A phenylalanine on one of the target's helices, with the binder's first helix lying against it, is the landmark of this site. The target is an RCK N-terminal domain-containing protein from Candidatus Peregrinibacteria, and the binder is a 64-residue minibinder. All structures, and all verdicts on whether binding rises, falls or holds, are computed rather than measured.

Target sequence: MLLLLIGSGTVGRDAIIERFLNSHPDWRFVSVDDQEEVFLELPEEEQDDPEKGIVAVDTREFFVTTILQCTQKLQEQNLHIIAACDDLPEHLFTLMRSTLGNNLLIIHIGGVHSVEKGKEELYDHFIDTKTTSVKDAQIQLSKLIQTP

Starting binder: SAKDIKKKERLSIDTQVIKNLEEIIKKYEKQGKTDSREYKSYVRLVEKFKKRFADPDSPVNLLN

Predicted starting complex, target first:
Amino acid sequence: MLLLLIGSGTVGRDAIIERFLNSHPDWRFVSVDDQEEVFLELPEEEQDDPEKGIVAVDTREFFVTTILQCTQKLQEQNLHIIAACDDLPEHLFTLMRSTLGNNLLIIHIGGVHSVEKGKEELYDHFIDTKTTSVKDAQIQLSKLIQTP
Amino acid sequence: SAKDIKKKERLSIDTQVIKNLEEIIKKYEKQGKTDSREYKSYVRLVEKFKKRFADPDSPVNLLN
């Protein structure tokens, strides 16, 4: 299963994830944003043009695809992924939904105005970190992964 | 043999990235595009991820 948290990377989000992992030893954490840093670093000896287009791959889509593949492989071992990123383009929501179906939960974490009008349907659940404690947010996530 | 037992034990984002990049590299090689800047960039990225994954001092986030 993949549990994806989308929203500004704040102390609240990281704390929620830490509590969730402590309560769920069959889950592993992956940060989408942290993985991109290695991909964007080009060797100095090849620096003629550090343009991202040289790699000819959308970096965010590449790592989302990688996480989806790992999620599917881990299902055979009854292991699951909780992942985090600040934002994703809409076509990657479609890709994730088509790949994992019911084995996916996409959660918005953040303030009330951070969700673009008309795009609320992209998410399965909303946690407003201004009105929800870290503990209560973690409890909500723990309930959602138990839902049939 | 004992080698077969180890095949499933090391899943990480890095190993999956290496596998995916190697598939792209193979496609470029089949198409004869080994002189392209894209091909050379993919080869360097694979080397970089392999070096990081093999480094005992680097944190490796094993998923299994």
């Amino acid at each position: 299963m993949l549990l994806l948290l989308i929203g500004s990377g704040t102390v609240g989000r990281d704390a929620i994830i830490e509590r969730f992992l402590n309560s769920h030893p069959d889950w592993r954490f992956v940060s989408v944003d942290d993985q991109e840093e290695v991909f964007l670093e080009l060797p100095e000896e090849e620096q003629d043009d550090p343009e991202k287009g040289i790699v000819a791959v959308d970096t965010r889509e590449f790592f989302v695809t990688t996480i989806l593949q790992c999620t599917q492989k881990l299902q055979e071992q009854n292991l699951h992924i909780i992942a985090a990123c600040d934002d994703l383009p809409e076509h990657l929501f479609t890709l994730m939904r088509s790949t994992l179906g019911n084995n996916l939960l996409i959660i918005h974490i953040g303030g009330v105005h951070s969700v673009e009008k008309g795009k609320e349907e992209l998410y399965d659940h909303f946690i407003d970190t201004k009105t929800t404690s870290v503990k209560d947010a973690q409890i909500q996530l723990s309930k959602l992964i138990q839902t049939p | 043999s004992a080698k077969d037992i180890k095949k499933k034990e090391r899943l990480s984002i890095d190993t999956q990235v290496i596998k995916n990049l190697e598939e792209i590299i193979k496609k470029y090689e089949k198409q004869g595009k080994t002189d392209s800047r894209e091909y050379k960039s993919y080869v360097r990225l694979v080397e970089k991820f392999k070096k990081r994954f093999a480094d005992p001092d680097s944190p490796v986030n094993l998923l299994n």

That phenylalanine is target F62, met by binder V17, N20 and L21. The binder's second helix covers target V38, F39 and V55, and its loops reach target V30 and L74. Each round modifies the incumbent, the best design so far, and is compared with it.

## Round 1

R37N is predicted to be neutral, and the starting design stays. In the second helix, the arginine only grazes target E46, D48 and D49, and the asparagine only grazes E51, K52 and G53, so little seems at stake.

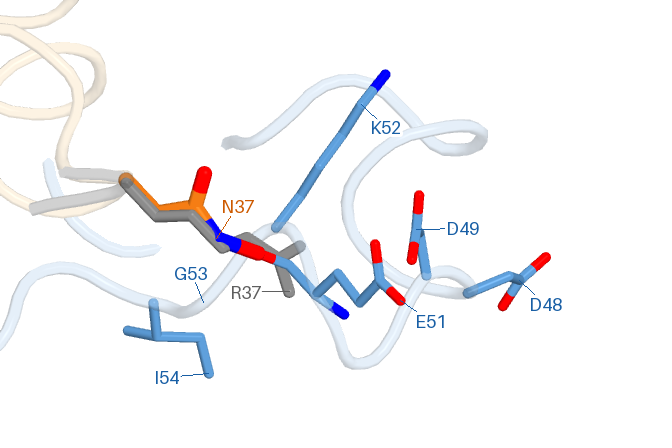
R37N near target D48, D49, E51 and K52, with the old side chain gray, the new one orange and the target blue. Throughout, dashed lines are the polar contacts of just the one model drawn; the text follows the consensus of the predictions, so the two can differ.

## Round 2

L11N, V17I and R52H together are computed to be strongly unfavorable, and no reliable complex emerges. Binder L11 normally rests against target C70, K73 and L74, V17 against F62 and F63, and R52 against V38. A polar asparagine plausibly suits the first patch poorly, but no change is isolated.

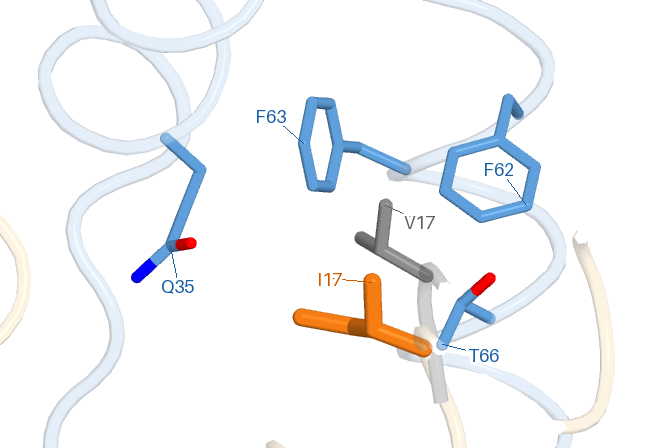
V17I beside target F62, F63 and T66.

## Round 3

E9Y, L45K and F49Y are predicted to boost binding, and this variant becomes the incumbent. Loop residue E9 has no stable partner, whereas Y9 lies against target E18, L21 and N22, hydrogen-bonds to N22 and pairs backbones with F29. The pose shifts, and binder L11 also pairs with F29, trading C70 and K73 for V30 and I81.

In the second helix, K45 and Y49 keep touching target F39 and add hydrogen bonds to the backbones of F39 and Q35, respectively. Satisfying exposed backbone groups may be the shared benefit.

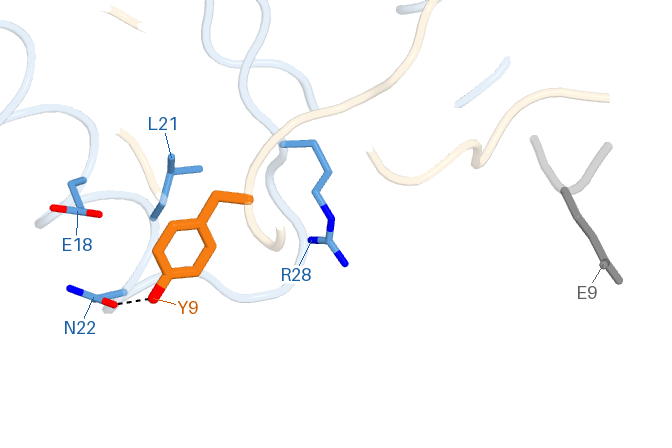
E9Y, with the binders superposed, near target E18, L21 and N22.

## Round 4

D14L is expected to give a far weaker binder, and it goes no further. Binder D14, in the first helix, merely brushes target Q35, yet the leucine variant cannot be placed reliably. The contacts do not explain this.

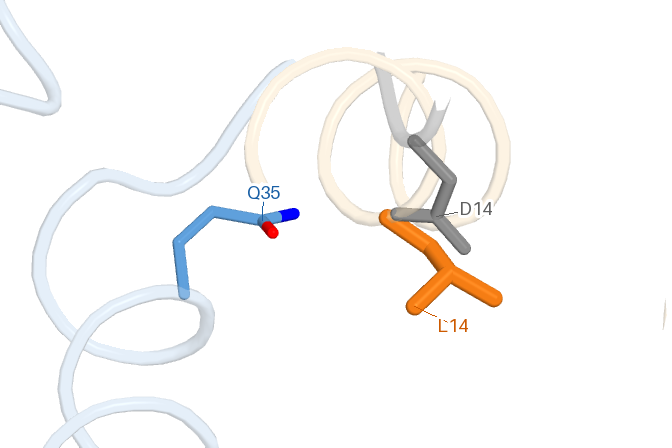
D14L, superposed on the earlier pose, near target Q35.

## Round 5

K3E, R37F and R52Q are predicted to diminish binding sharply and are dropped. In a different pose, F37 finds target L40 and V55, but Q52 loses the arginine's hydrogen bond to Q35 and its contact with V38. Position 3 contributes little in either form. New hydrophobic contact is evidently no guarantee of improvement.

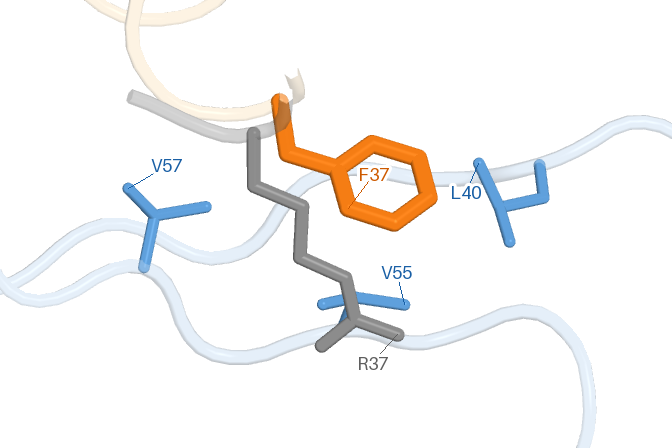
R37F, with the binders superposed, near target L40, V55 and V57.

## Round 6

Y9G, K45L and K48I are predicted to be neutral overall, so the incumbent stands. G9 loses the tyrosine's side-chain contacts but still pairs with target F29. L45 and I48 give up a hydrogen bond to target F39 and a salt bridge to E41. Backbone pairing may matter more than the ring at position 9, though new contacts from binder A2 and I5 could be compensating.

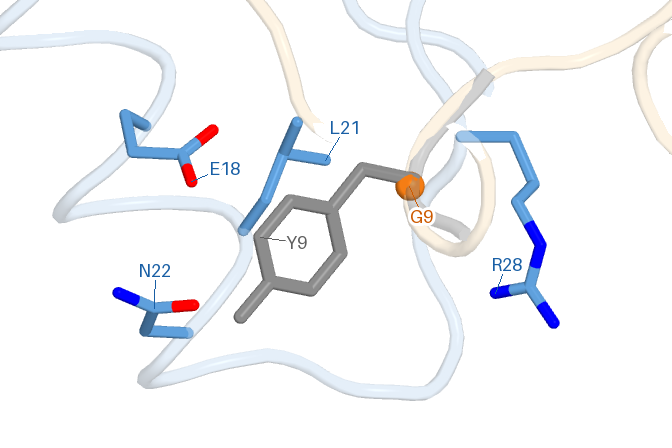
Y9G beside target E18, L21 and N22.

## Round 7

With Y49R, the design is far less likely to bind, by the model, and is discarded. The tyrosine covers target V38 and F39 and hydrogen-bonds to the Q35 backbone, while the arginine variant has no dependable pose. A flexible, charged chain probably cannot replace a ring on this hydrophobic patch.

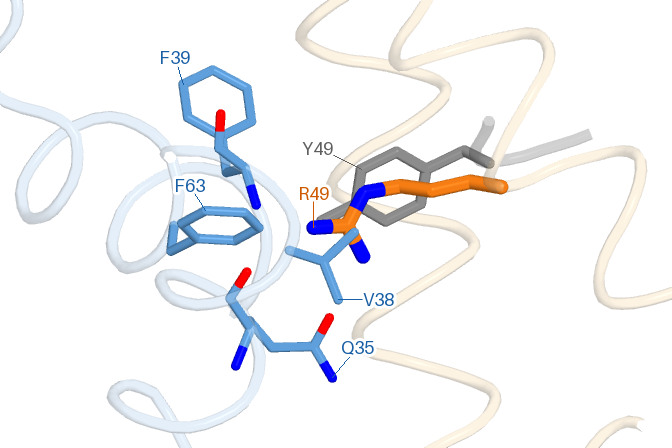
Y49R, superposed on the earlier pose, near target Q35, V38 and F39.

## Round 8

D4N, N20E and R52T are predicted to be severely deleterious, with no credible complex. D4N removes a like charge near target D14, but the other changes disturb working contacts: N20 touches target F62 and hydrogen-bonds to T66 and Q69, and R52 engages Q35 and V38. Either loss could be responsible.

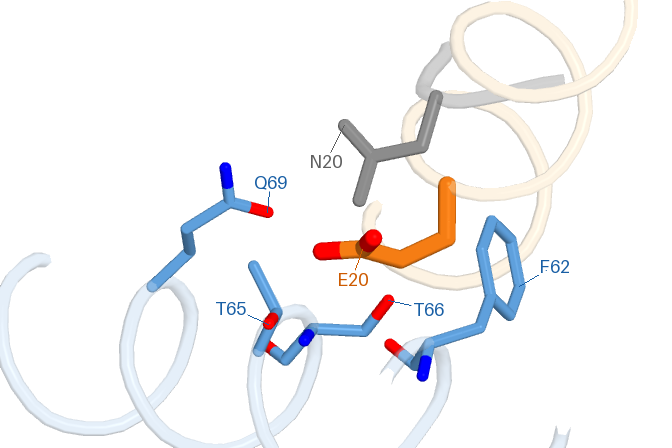
N20E, superposed on the earlier pose, near target F62, T66 and Q69.

## Round 9

K6Y, L11F and I24L are computed to be unfavorable and are not kept. Y6 spreads over target D14, I17, L21 and F29 but loses a backbone hydrogen bond to E18, and L24 touches F62 as I24 does. F11 keeps the leucine's neighbors without pairing with the F29 backbone, which may outweigh the added packing.

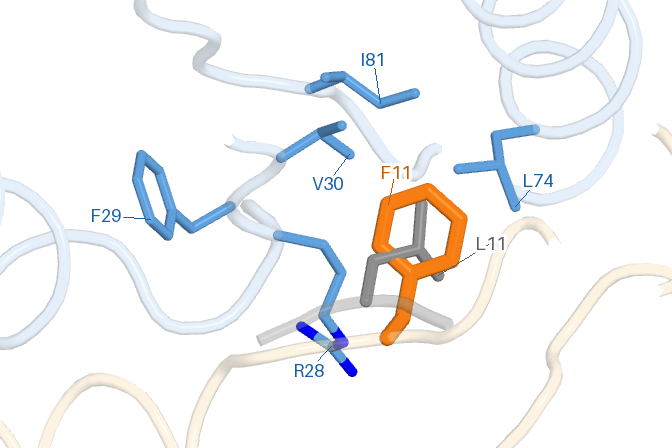
L11F among target R28, F29, V30, L74 and I81.

## Round 10

K8Y is predicted to diminish binding greatly, leaving the incumbent in place. The lysine hardly reaches target R28, so lost contacts do not explain why no convincing pose remains. A bulky ring might disturb the loop that pairs with target F29.

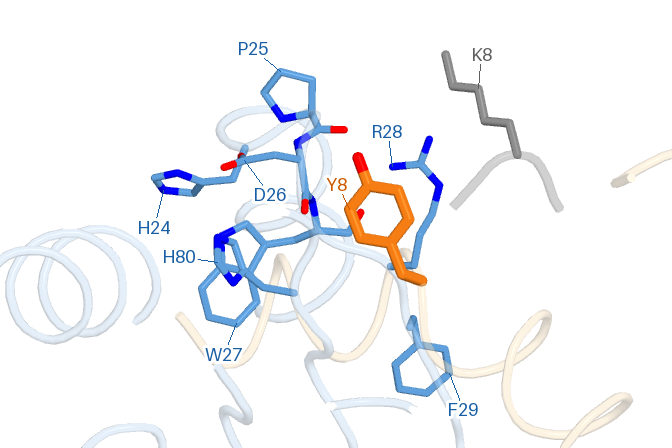
K8Y, superposed on the earlier pose, near target W27, R28 and F29.

## Round 11

R44K is predicted to be beneficial and is carried forward. In the incumbent, this second-helix arginine no longer has a steady partner, while the lysine forms a salt bridge with target E46. The shorter chain may place its charge better, although binder A2 and I5 also gain contacts.

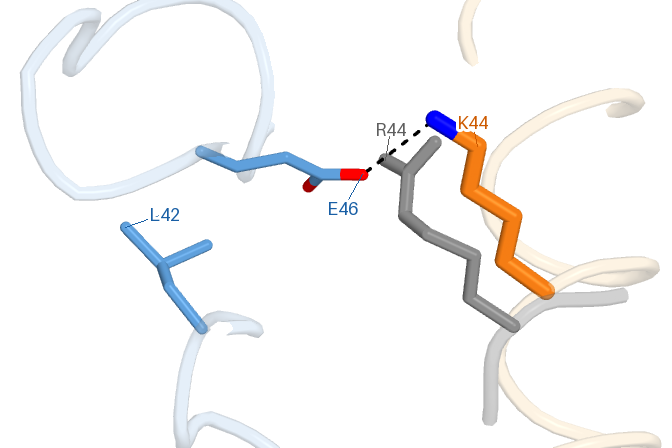
R44K near target L42 and E46.

## Round 12

K8D is computed to leave binding about the same and is not adopted. Both side chains only skim target R28. Since charge reversal is tolerated, the problem with tyrosine here is more plausibly its shape than the missing positive charge.

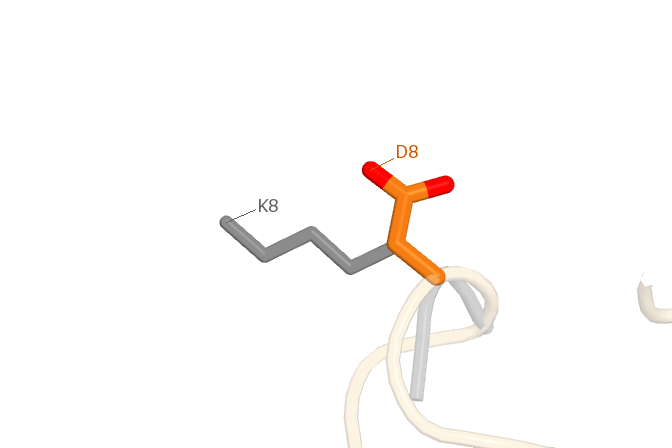
K8D, with no target residue close enough to draw.

## Round 13

Q16N is expected to make a much weaker binder and is set aside. From the first helix, the glutamine lies along target T66, Q69 and C70 and hydrogen-bonds to Q69 and K73. Asparagine, with the same amide on a shorter chain, yields no trustworthy pose, suggesting that reach is critical.

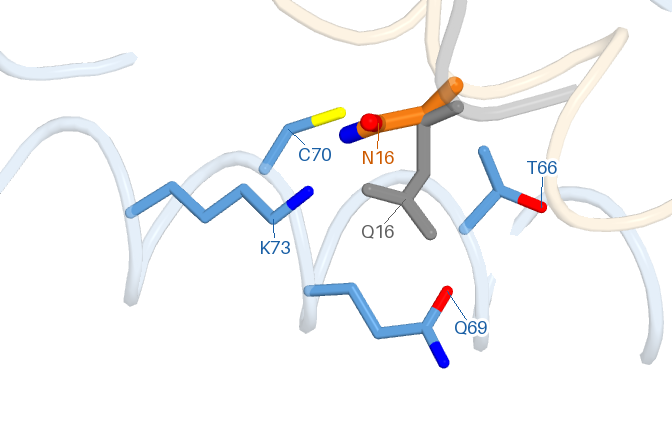
Q16N, superposed on the earlier pose, near target T66, Q69, C70 and K73.

## Round 14

Y9T, L11Y and R52H are computed to be highly unfavorable, and the incumbent holds. The pose shifts. Y11 retains the leucine's contacts, but T9 keeps only target L21, losing the F29 pairing that even glycine preserves, and H52 leaves V38. Blame cannot be divided among them.

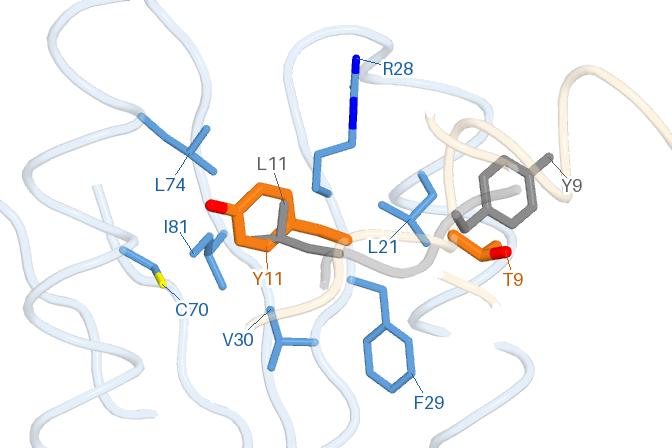
L11Y and Y9T near target L21, F29, V30 and L74.

## Round 15

D4G, S41T and Y42F make the design more likely to bind, by the model, and give a new incumbent. G4 removes a negative charge near target D14, and neighboring binder K3 gains a salt bridge to E37. T41 only grazes target I54 and V55. F42 gives up a hydrogen bond to the V57 backbone but adds A56 to its contacts with V55 and V57. Less repulsion and a better nonpolar fit may both contribute.

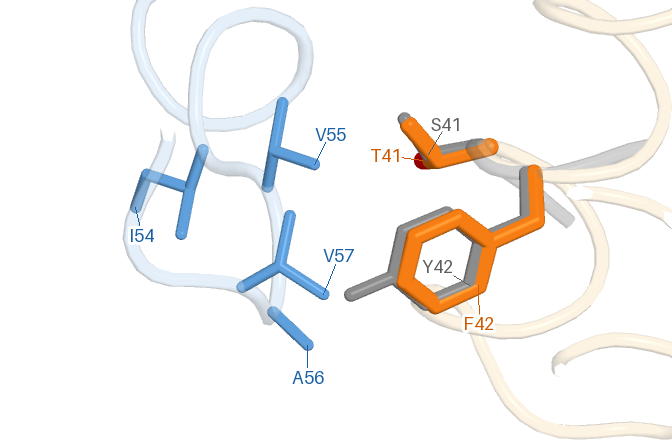
Y42F and S41T against target I54, V55, A56 and V57.

## Round 16

K8E, Y9F and Y49F are predicted to be strongly deleterious and are rejected. E8 stays peripheral, and F9 keeps its packing and F29 pairing but loses the hydrogen bond to target N22. F49 leaves target F39, and the hydrogen bond to its backbone, for L42. Earlier variants tolerate an acid at position 8 and loss of the N22 bond, so Y49F is the likeliest cause, though it is not tested alone.

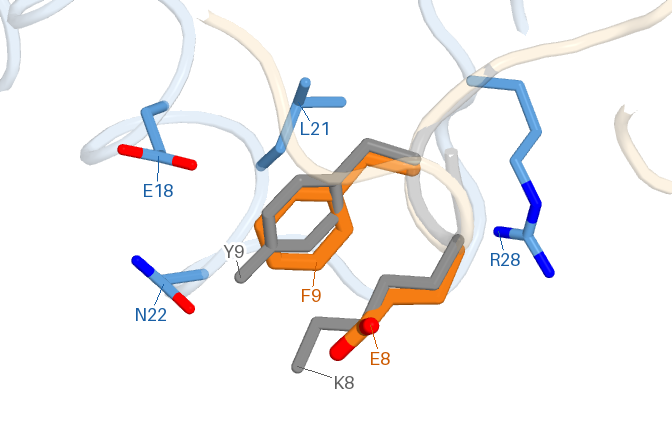
Y9F and K8E near target E18, L21, N22 and R28.

## What the predictions favor

The best design is the round 15 variant, carrying D4G, E9Y, S41T, Y42F, R44K, L45K and F49Y. It is predicted to bind far better than the start, with a confidently modelled interface.

Final binder: SAKGIKKKYRLSIDTQVIKNLEEIIKKYEKQGKTDSREYKTFVKKVEKYKKRFADPDSPVNLLN

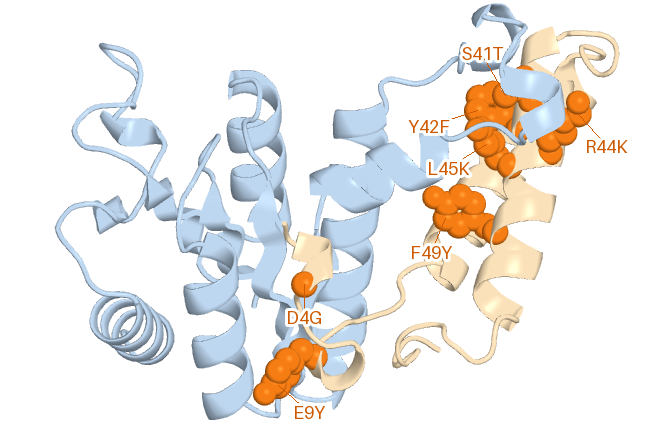
The final complex, with the target pale blue, the binder pale orange and side chains that differ from the start as orange spheres.

The predictions favor a binder loop whose positions 9 and 11 pair backbones with target F29, with L11 against V30 and I81. In the first helix, they favor the full reach of Q16 toward target Q69 and K73, while V17, N20 and L21 hold F62 throughout the successive incumbents' core site. In the second, they favor Y49 on target F39, lysine at 44 for E46 and, less certainly, phenylalanine at 42 on V55 to V57.

Changes to avoid are a shorter amide at binder position 16, arginine at 49, leucine at 14 and tyrosine at 8. Replacing L11 or R52 also looks risky: every such variant is predicted to bind worse, though always alongside other changes.